The target was an archaeal polymerase nucleotidyl transferase domain-containing protein, possibly just one domain of it.

Target sequence: MLRLMGRLWKVLANFRDRVLKDLGDRINAIVVYGSVARGEYRDDSDIDVLIVGSDKEIKSKVSEISYEIDYENNFETFITPVYYTREEIEHRVKVGSPFIYEVLKDGVVLYDDGTFKGIREKMLGARR

Starting nanobody, numbered sequentially along the chain: EVQLVESGGGLVQAGGSLRLSCVASGITFGNNLTAWYRQPPGNERDWVATIGIRVIEYADSVKGRFTVSRDNAKNTLYLQMNSLEPEDTATYYCWDLLYNIWGQGTLVTVSS

The predicted pose of the binder on its target:
Amino acid sequence: MLRLMGRLWKVLANFRDRVLKDLGDRINAIVVYGSVARGEYRDDSDIDVLIVGSDKEIKSKVSEISYEIDYENNFETFITPVYYTREEIEHRVKVGSPFIYEVLKDGVVLYDDGTFKGIREKMLGARR
Amino acid sequence: EVQLVESGGGLVQAGGSLRLSCVASGITFGNNLTAWYRQPPGNERDWVATIGIRVIEYADSVKGRFTVSRDNAKNTLYLQMNSLEPEDTATYYCWDLLYNIWGQGTLVTVSS
């Protein structure tokens, strides 16, 4: 039986929808990065997801939702959220974090209120 | 007002070819991850193919026979289906990840 890459992206859409339902406008962006975003993942790969939000108090709820989704899928997925506030991600862009450039380069956007697009535009402007 | 509309389905003999189209309105496909699914009569909707910026993936059952592509100038997603088999009979749907929306589907019937 195929436990397919297509099912993977639907699971991630469900994760996004639940995060937005529970946390609403406190979420600025949700972006898949790493091997999954590059199409290089294996069955045992973590699904790396960056969440950008307005404050640190919701980090534990994001982690809880990722666990709930993985549980519902009998742990056939393993979603590993990384959470930054908008201020934290902007600082990491300013200091040239290799992690943030990887996400900007390869990331698959699940949600963006304009924050992620704005960060990418600042990076292009800095290059010019 | 966001809408996906599939077309190109029909009746085809086994071994034949068909090209499906999915036109988006109200959104631009651009770099969005998009996909084709199919629902055989009386069965669950199954994944067929996915296309994104760095991602092109196929279900094992269609690999080598189907090709997904996208024409951003026409805001259209395509599925080229070659060497069709009766088991490919299904309603085919396109799906956009970012907006989590589906089209209404286009029926493909492959006769023996």

All structures and binding outcomes here came from computation, and none was measured.

The first design put tyrosine in place of the nanobody's Trp95, in CDR3, and was a far poorer predicted binder than the starting sequence. The tryptophan had rested against Trp9, Lys10 and Ala13 on a target helix, whereas the tyrosine variant could not be placed on the target reliably. Tyrosine is aromatic too, but its single ring probably covered too little of that surface. The starting design remained the running best.

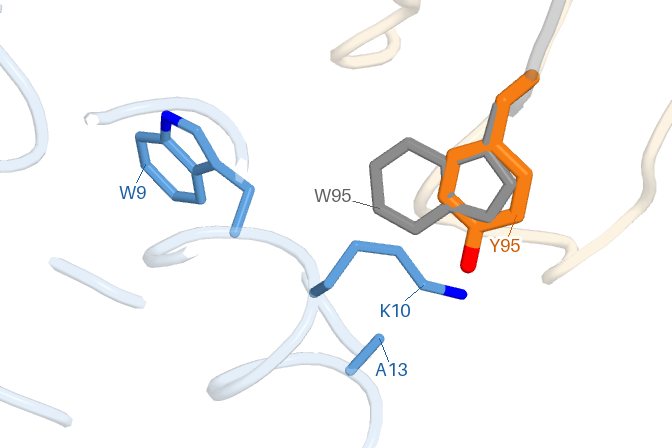
Tyrosine (orange) in place of Trp95 (gray), laid onto the earlier design's pose, with target residues Trp9, Lys10 and Ala13 in blue. Dashes in these pictures mark polar contacts in a single prediction; some don't hold up in repeat predictions, and the text doesn't count them.

Aspartate in place of Leu97, also in CDR3, sharply reduced predicted binding. Leucine had packed against the target's Trp9, Ala13 and Leu110 while its backbone hydrogen-bonded to Arg16. No dependable complex emerged with aspartate, plausibly because a short, charged side chain is costly to bury and cannot replace leucine's nonpolar contacts.

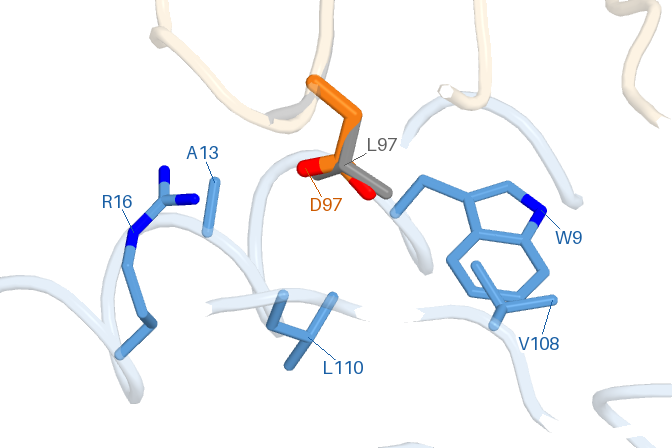
Aspartate in place of Leu97, laid onto the earlier pose, with target Trp9, Ala13, Arg16, Val108 and Leu110.

With isoleucine in place of Val55, in CDR2, the nanobody was predicted to bind better. Valine had only grazed the target's Val36, Ala37, Arg38 and Gly39, but isoleucine packed against Trp9 and Ala37. One more carbon on a similarly branched side chain seems to have closed a small hydrophobic gap. This design became the running best.

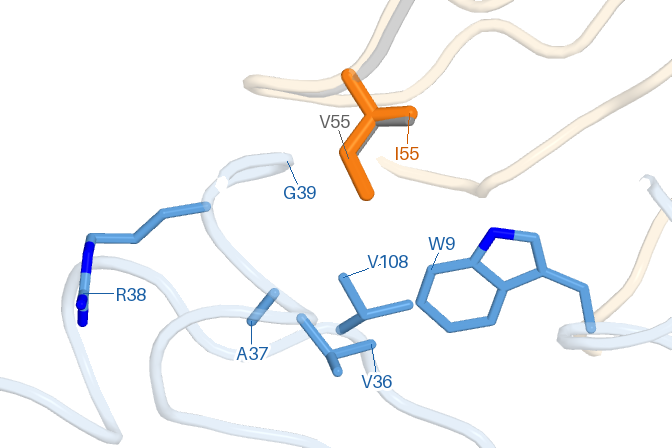
Isoleucine in place of Val55, with target Trp9, Val36, Ala37, Arg38, Gly39 and Val108.

Tyrosine in place of Leu98, in CDR3, gave a much poorer predicted binder. Leucine had lain against Val109 and Leu110 on a target strand, with its backbone hydrogen-bonded to the target's Arg16. The variant's position on the target was uncertain, so I can only infer that the long, rigid ring fitted badly where a compact side chain had sat. Leu98 stayed.

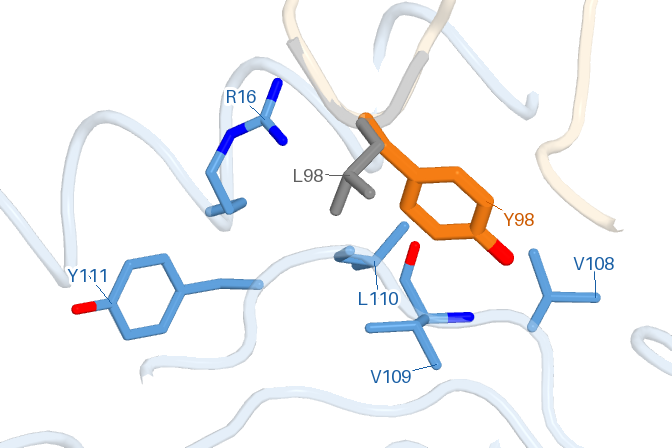
Tyrosine in place of Leu98, laid onto the earlier pose, with target Arg16, Val108, Val109, Leu110 and Tyr111.

Back in CDR2, tyrosine in place of Ile55 was predicted to bind far worse. Isoleucine's packing against the target's Trp9 and Ala37 gave way to a model with no trustworthy arrangement. Taken with the valine result, this suggested a space of limited size, which valine underfilled and tyrosine overfilled. Isoleucine was retained.

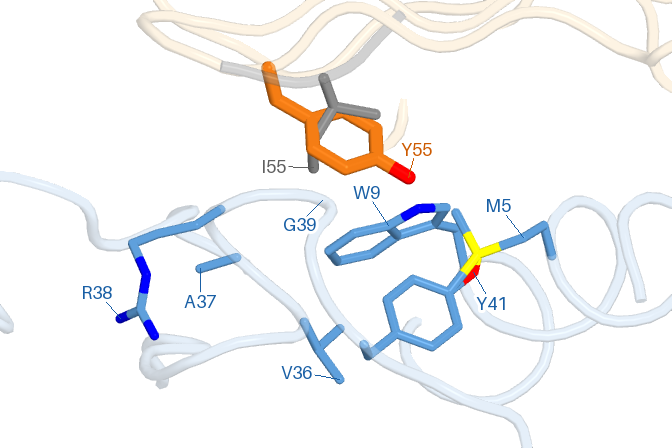
Tyrosine in place of Ile55, with target Met5, Trp9, Val36, Ala37, Arg38, Gly39 and Tyr41.

Alanine in place of Gly52, in the same loop, improved predicted binding. Glycine had made no consistent contact, and the new methyl group just brushed the target's Val108. So light a touch hardly explains the gain, though alanine may also have steadied the loop, since it allows fewer backbone conformations than glycine. Ala52 was carried forward.

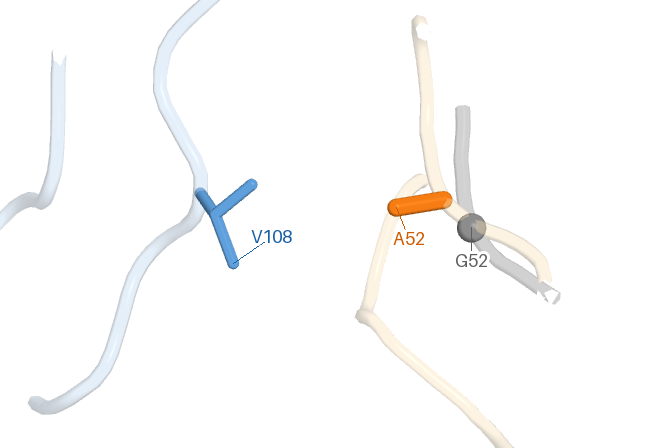
Alanine in place of Gly52, with target Val108.

The next design combined leucine in place of Thr34, in CDR1, with serine in place of Arg54, in CDR2, and was a better predicted binder. Position 34 had no lasting contact with the target in either form. Arginine at 54 had packed against the target's Arg38 and formed a salt bridge with Asp106, but it had also brought a positive charge close to Lys105. Serine kept the Arg38 contact, and both packed against and hydrogen-bonded to Asp106.

A neutral side chain may suit this mostly positive patch because it can engage the aspartate without being repelled by its neighbours. Still, leucine could have helped from within the nanobody, so neither substitution can take the credit alone. Both entered the running best.

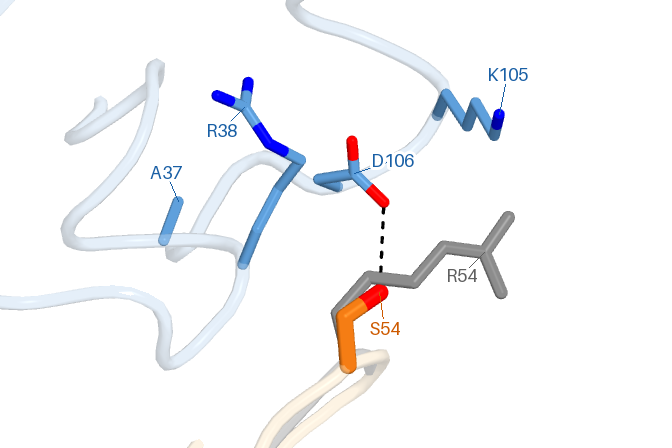
Serine in place of Arg54, with target Ala37, Arg38, Lys105 and Asp106.

Predicted binding fell steeply with glutamate in place of Ala52. Glutamate packed against the target's Val108, which alanine had merely brushed, but the nanobody's Ile53 lost its packing on target Asp106 and Ser54 lost its hydrogen bond to that residue. The larger, charged side chain probably nudged the loop out of position, so closer contact at one spot came at its neighbours' expense. Alanine stayed.

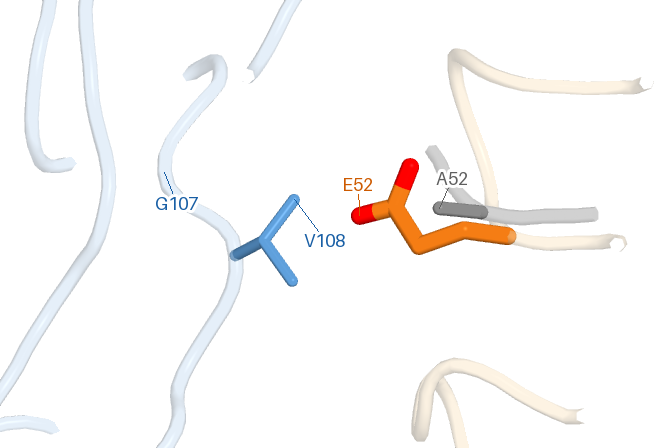
Glutamate in place of Ala52, with target Gly107 and Val108.

Isoleucine in place of Thr50 together with histidine in place of Ser54, both in CDR2, made a better predicted binder. Threonine had scarcely reached the target's Trp9, whereas isoleucine packed against both Trp9 and Gly6. Histidine preserved serine's contacts with Arg38 and Asp106, including the hydrogen bond, and added a hydrogen bond to the backbone of the target's Lys105.

Elsewhere, the nanobody's Asp46 gained a salt bridge with target Arg7, Trp47 packed against that same arginine, and Asn100 gained a hydrogen bond to target Asp17, while Ile53 lost its packing on Asp106. Both substitutions made chemical sense, with a nonpolar group against the helix and a longer, usually neutral hydrogen-bonding group at the charged patch, but their contributions could not be separated. The pair was carried forward.

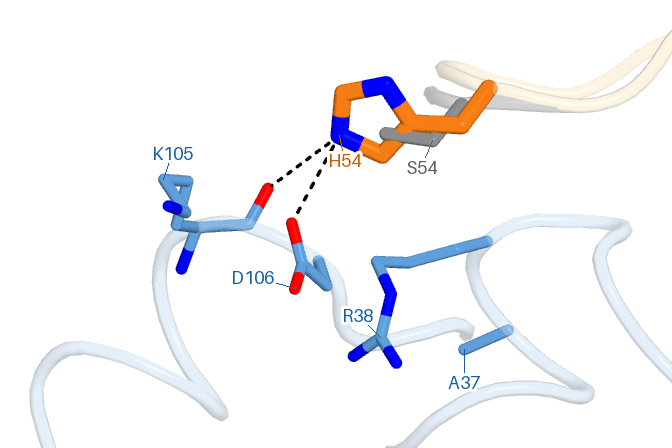
Histidine in place of Ser54, with target Ala37, Arg38, Lys105 and Asp106.

Histidine in place of Asn100, in CDR3, left the nanobody predicted to bind much worse. Both side chains hydrogen-bonded to the target's Asp17, so the contacts did not account for the drop. The bulkier ring may have been harder to accommodate, but that is a guess. The running best kept asparagine.

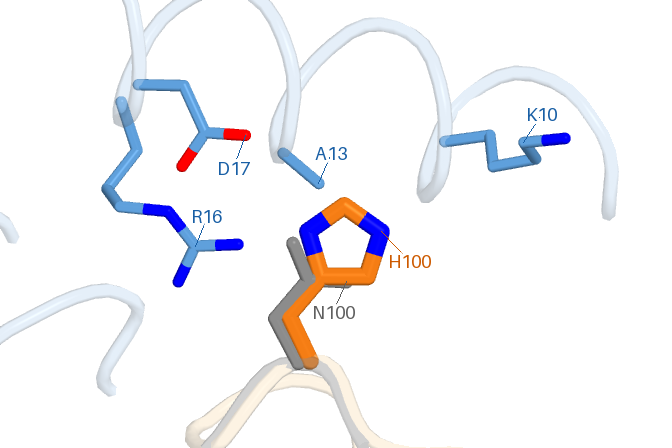
Histidine in place of Asn100, with target Lys10, Ala13, Arg16 and Asp17.

With aspartate in place of Asn100, predicted binding was essentially unchanged. The hydrogen bond to the target's Asp17 disappeared, and aspartate instead packed against Arg16 and formed a salt bridge with it. Its negative charge also lay near that of Asp17, so attraction and repulsion may have roughly cancelled. The substitution was not kept.

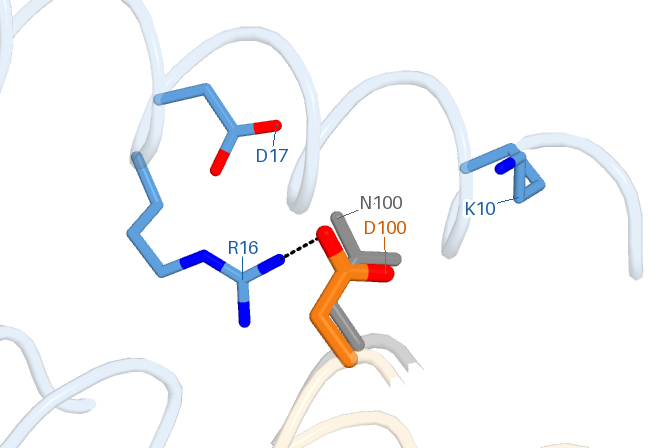
Aspartate in place of Asn100, with target Lys10, Arg16 and Asp17.

A design with phenylalanine in place of Leu33, in CDR1, and threonine in place of Ile56, in CDR2, was a far poorer predicted binder. Phenylalanine packed against the target's Trp9 and Val108 as leucine had, and neither residue at 56 made steady contact. Around them, the nanobody's Ile50 lost its packing on target Gly6 and Trp9, and Trp47 lost its contact with Arg7, although Glu57 now packed against Met5. The larger ring may have shifted the nanobody on the helix, or threonine may have altered the support for CDR2. Neither was carried forward.

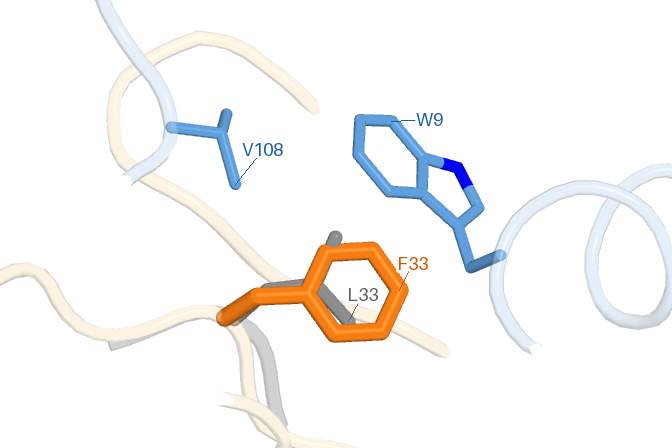
Phenylalanine in place of Leu33, with target Trp9 and Val108.

Phenylalanine in place of Leu33, this time with tyrosine in place of Glu57 in CDR2, also greatly reduced predicted binding. In the running best, Leu33 had packed against the target's Trp9 and Val108, and Glu57 had only skimmed Met5, Gly39 and Tyr41. The variant produced no reliable complex to compare. Phenylalanine was common to this design and the previous one, which cast suspicion on it, but it was never tested alone. Both substitutions were dropped.

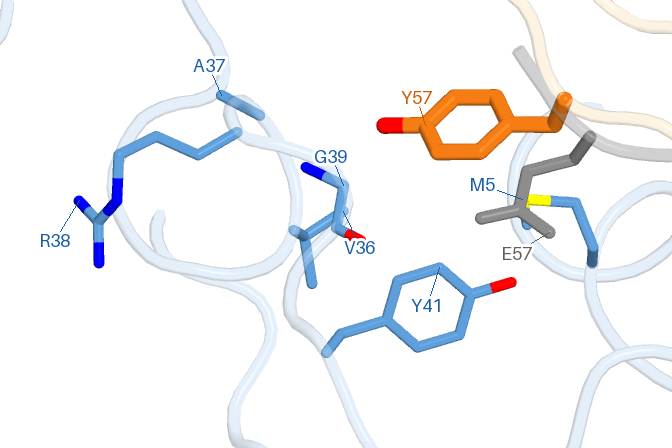
Tyrosine in place of Glu57, with target Met5, Val36, Ala37, Arg38, Gly39 and Tyr41.

With phenylalanine in place of Leu97, the design was predicted to bind far worse. Leucine had sat among the target's Trp9, Ala13 and Leu110, with its backbone bonded to Arg16, and the variant found no convincing position on the target. Since phenylalanine is also hydrophobic, the site appeared to care about shape as well as nonpolar character.

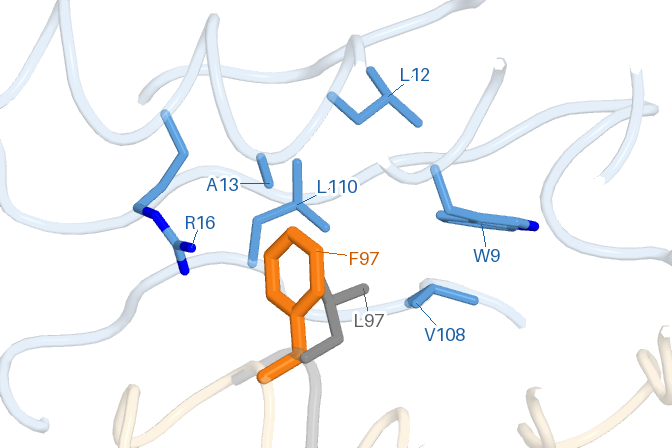
Phenylalanine in place of Leu97, with target Trp9, Leu12, Ala13, Arg16, Val108 and Leu110.

Tryptophan in place of Leu97 likewise gave a much poorer predicted binder. Again, leucine's well-defined contacts were replaced by an uncertain model. The aspartate, phenylalanine and tryptophan results together suggested a snug nonpolar pocket between the target's helix and strand, with little tolerance for charge or a broad ring. Leu97 remained.

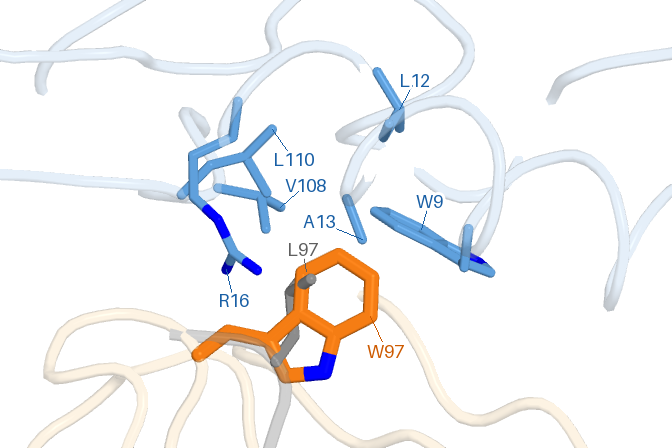
Tryptophan in place of Leu97, with target Trp9, Leu12, Ala13, Arg16, Val108 and Leu110.

Glutamine in place of Glu57, combined with glutamate in place of Asn100, reduced predicted binding by a wide margin. Glu57 had lightly touched the target's Met5, Gly39 and Tyr41, and Asn100 had hydrogen-bonded to Asp17, but the variant could not be positioned with confidence. Aspartate had been tolerated at 100, so negative charge there was unlikely to be the whole explanation. Glutamate's extra length, the loss of charge at 57, or both could have mattered, and neither substitution was kept.

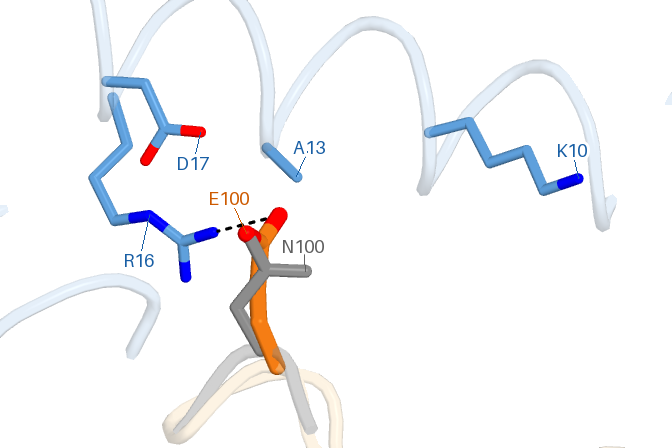
Glutamate in place of Asn100, with target Lys10, Ala13, Arg16 and Asp17.

The best design overall therefore carried Leu34, Ile50, Ala52, His54 and Ile55. It was a far better predicted binder than the starting nanobody, and its interface was modelled with confidence.

Final sequence: EVQLVESGGGLVQAGGSLRLSCVASGITFGNNLLAWYRQPPGNERDWVAIIAIHIIEYADSVKGRFTVSRDNAKNTLYLQMNSLEPEDTATYYCWDLLYNIWGQGTLVTVSS

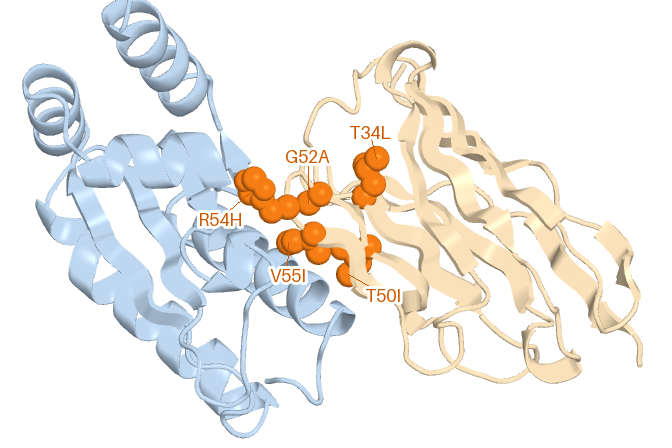
The whole final complex, with the target in pale blue, the nanobody in pale orange and the side chains that differ from the start as orange spheres.

For this target, the predictions favored close nonpolar packing around its Trp9, supplied by the nanobody's Leu33, Ile50, Ile55, Trp95 and Leu97. Position 95 preferred tryptophan to tyrosine, and position 55 preferred isoleucine to either valine or tyrosine. Leucines at 97 and 98 covered the target's strand around Leu110 and offered their backbones to Arg16. In the framework, Tyr37 and Trp102 lay against the target's Lys10, while Asp46 and Trp47 engaged Arg7.

Around that core, the predictions favored a small alanine at 52 and a short polar residue, asparagine or aspartate, at 100 beside the target's Arg16 and Asp17. They also leaned toward an uncharged hydrogen-bonding side chain at 54, facing Lys105 and Asp106, although the substitutions there and at 34 and 50 were only tested in pairs. They argued against aromatic rings at 55, 97 and 98, acidic side chains at 52 and 97, and histidine at 100, and less certainly against phenylalanine at 33 or replacing Glu57.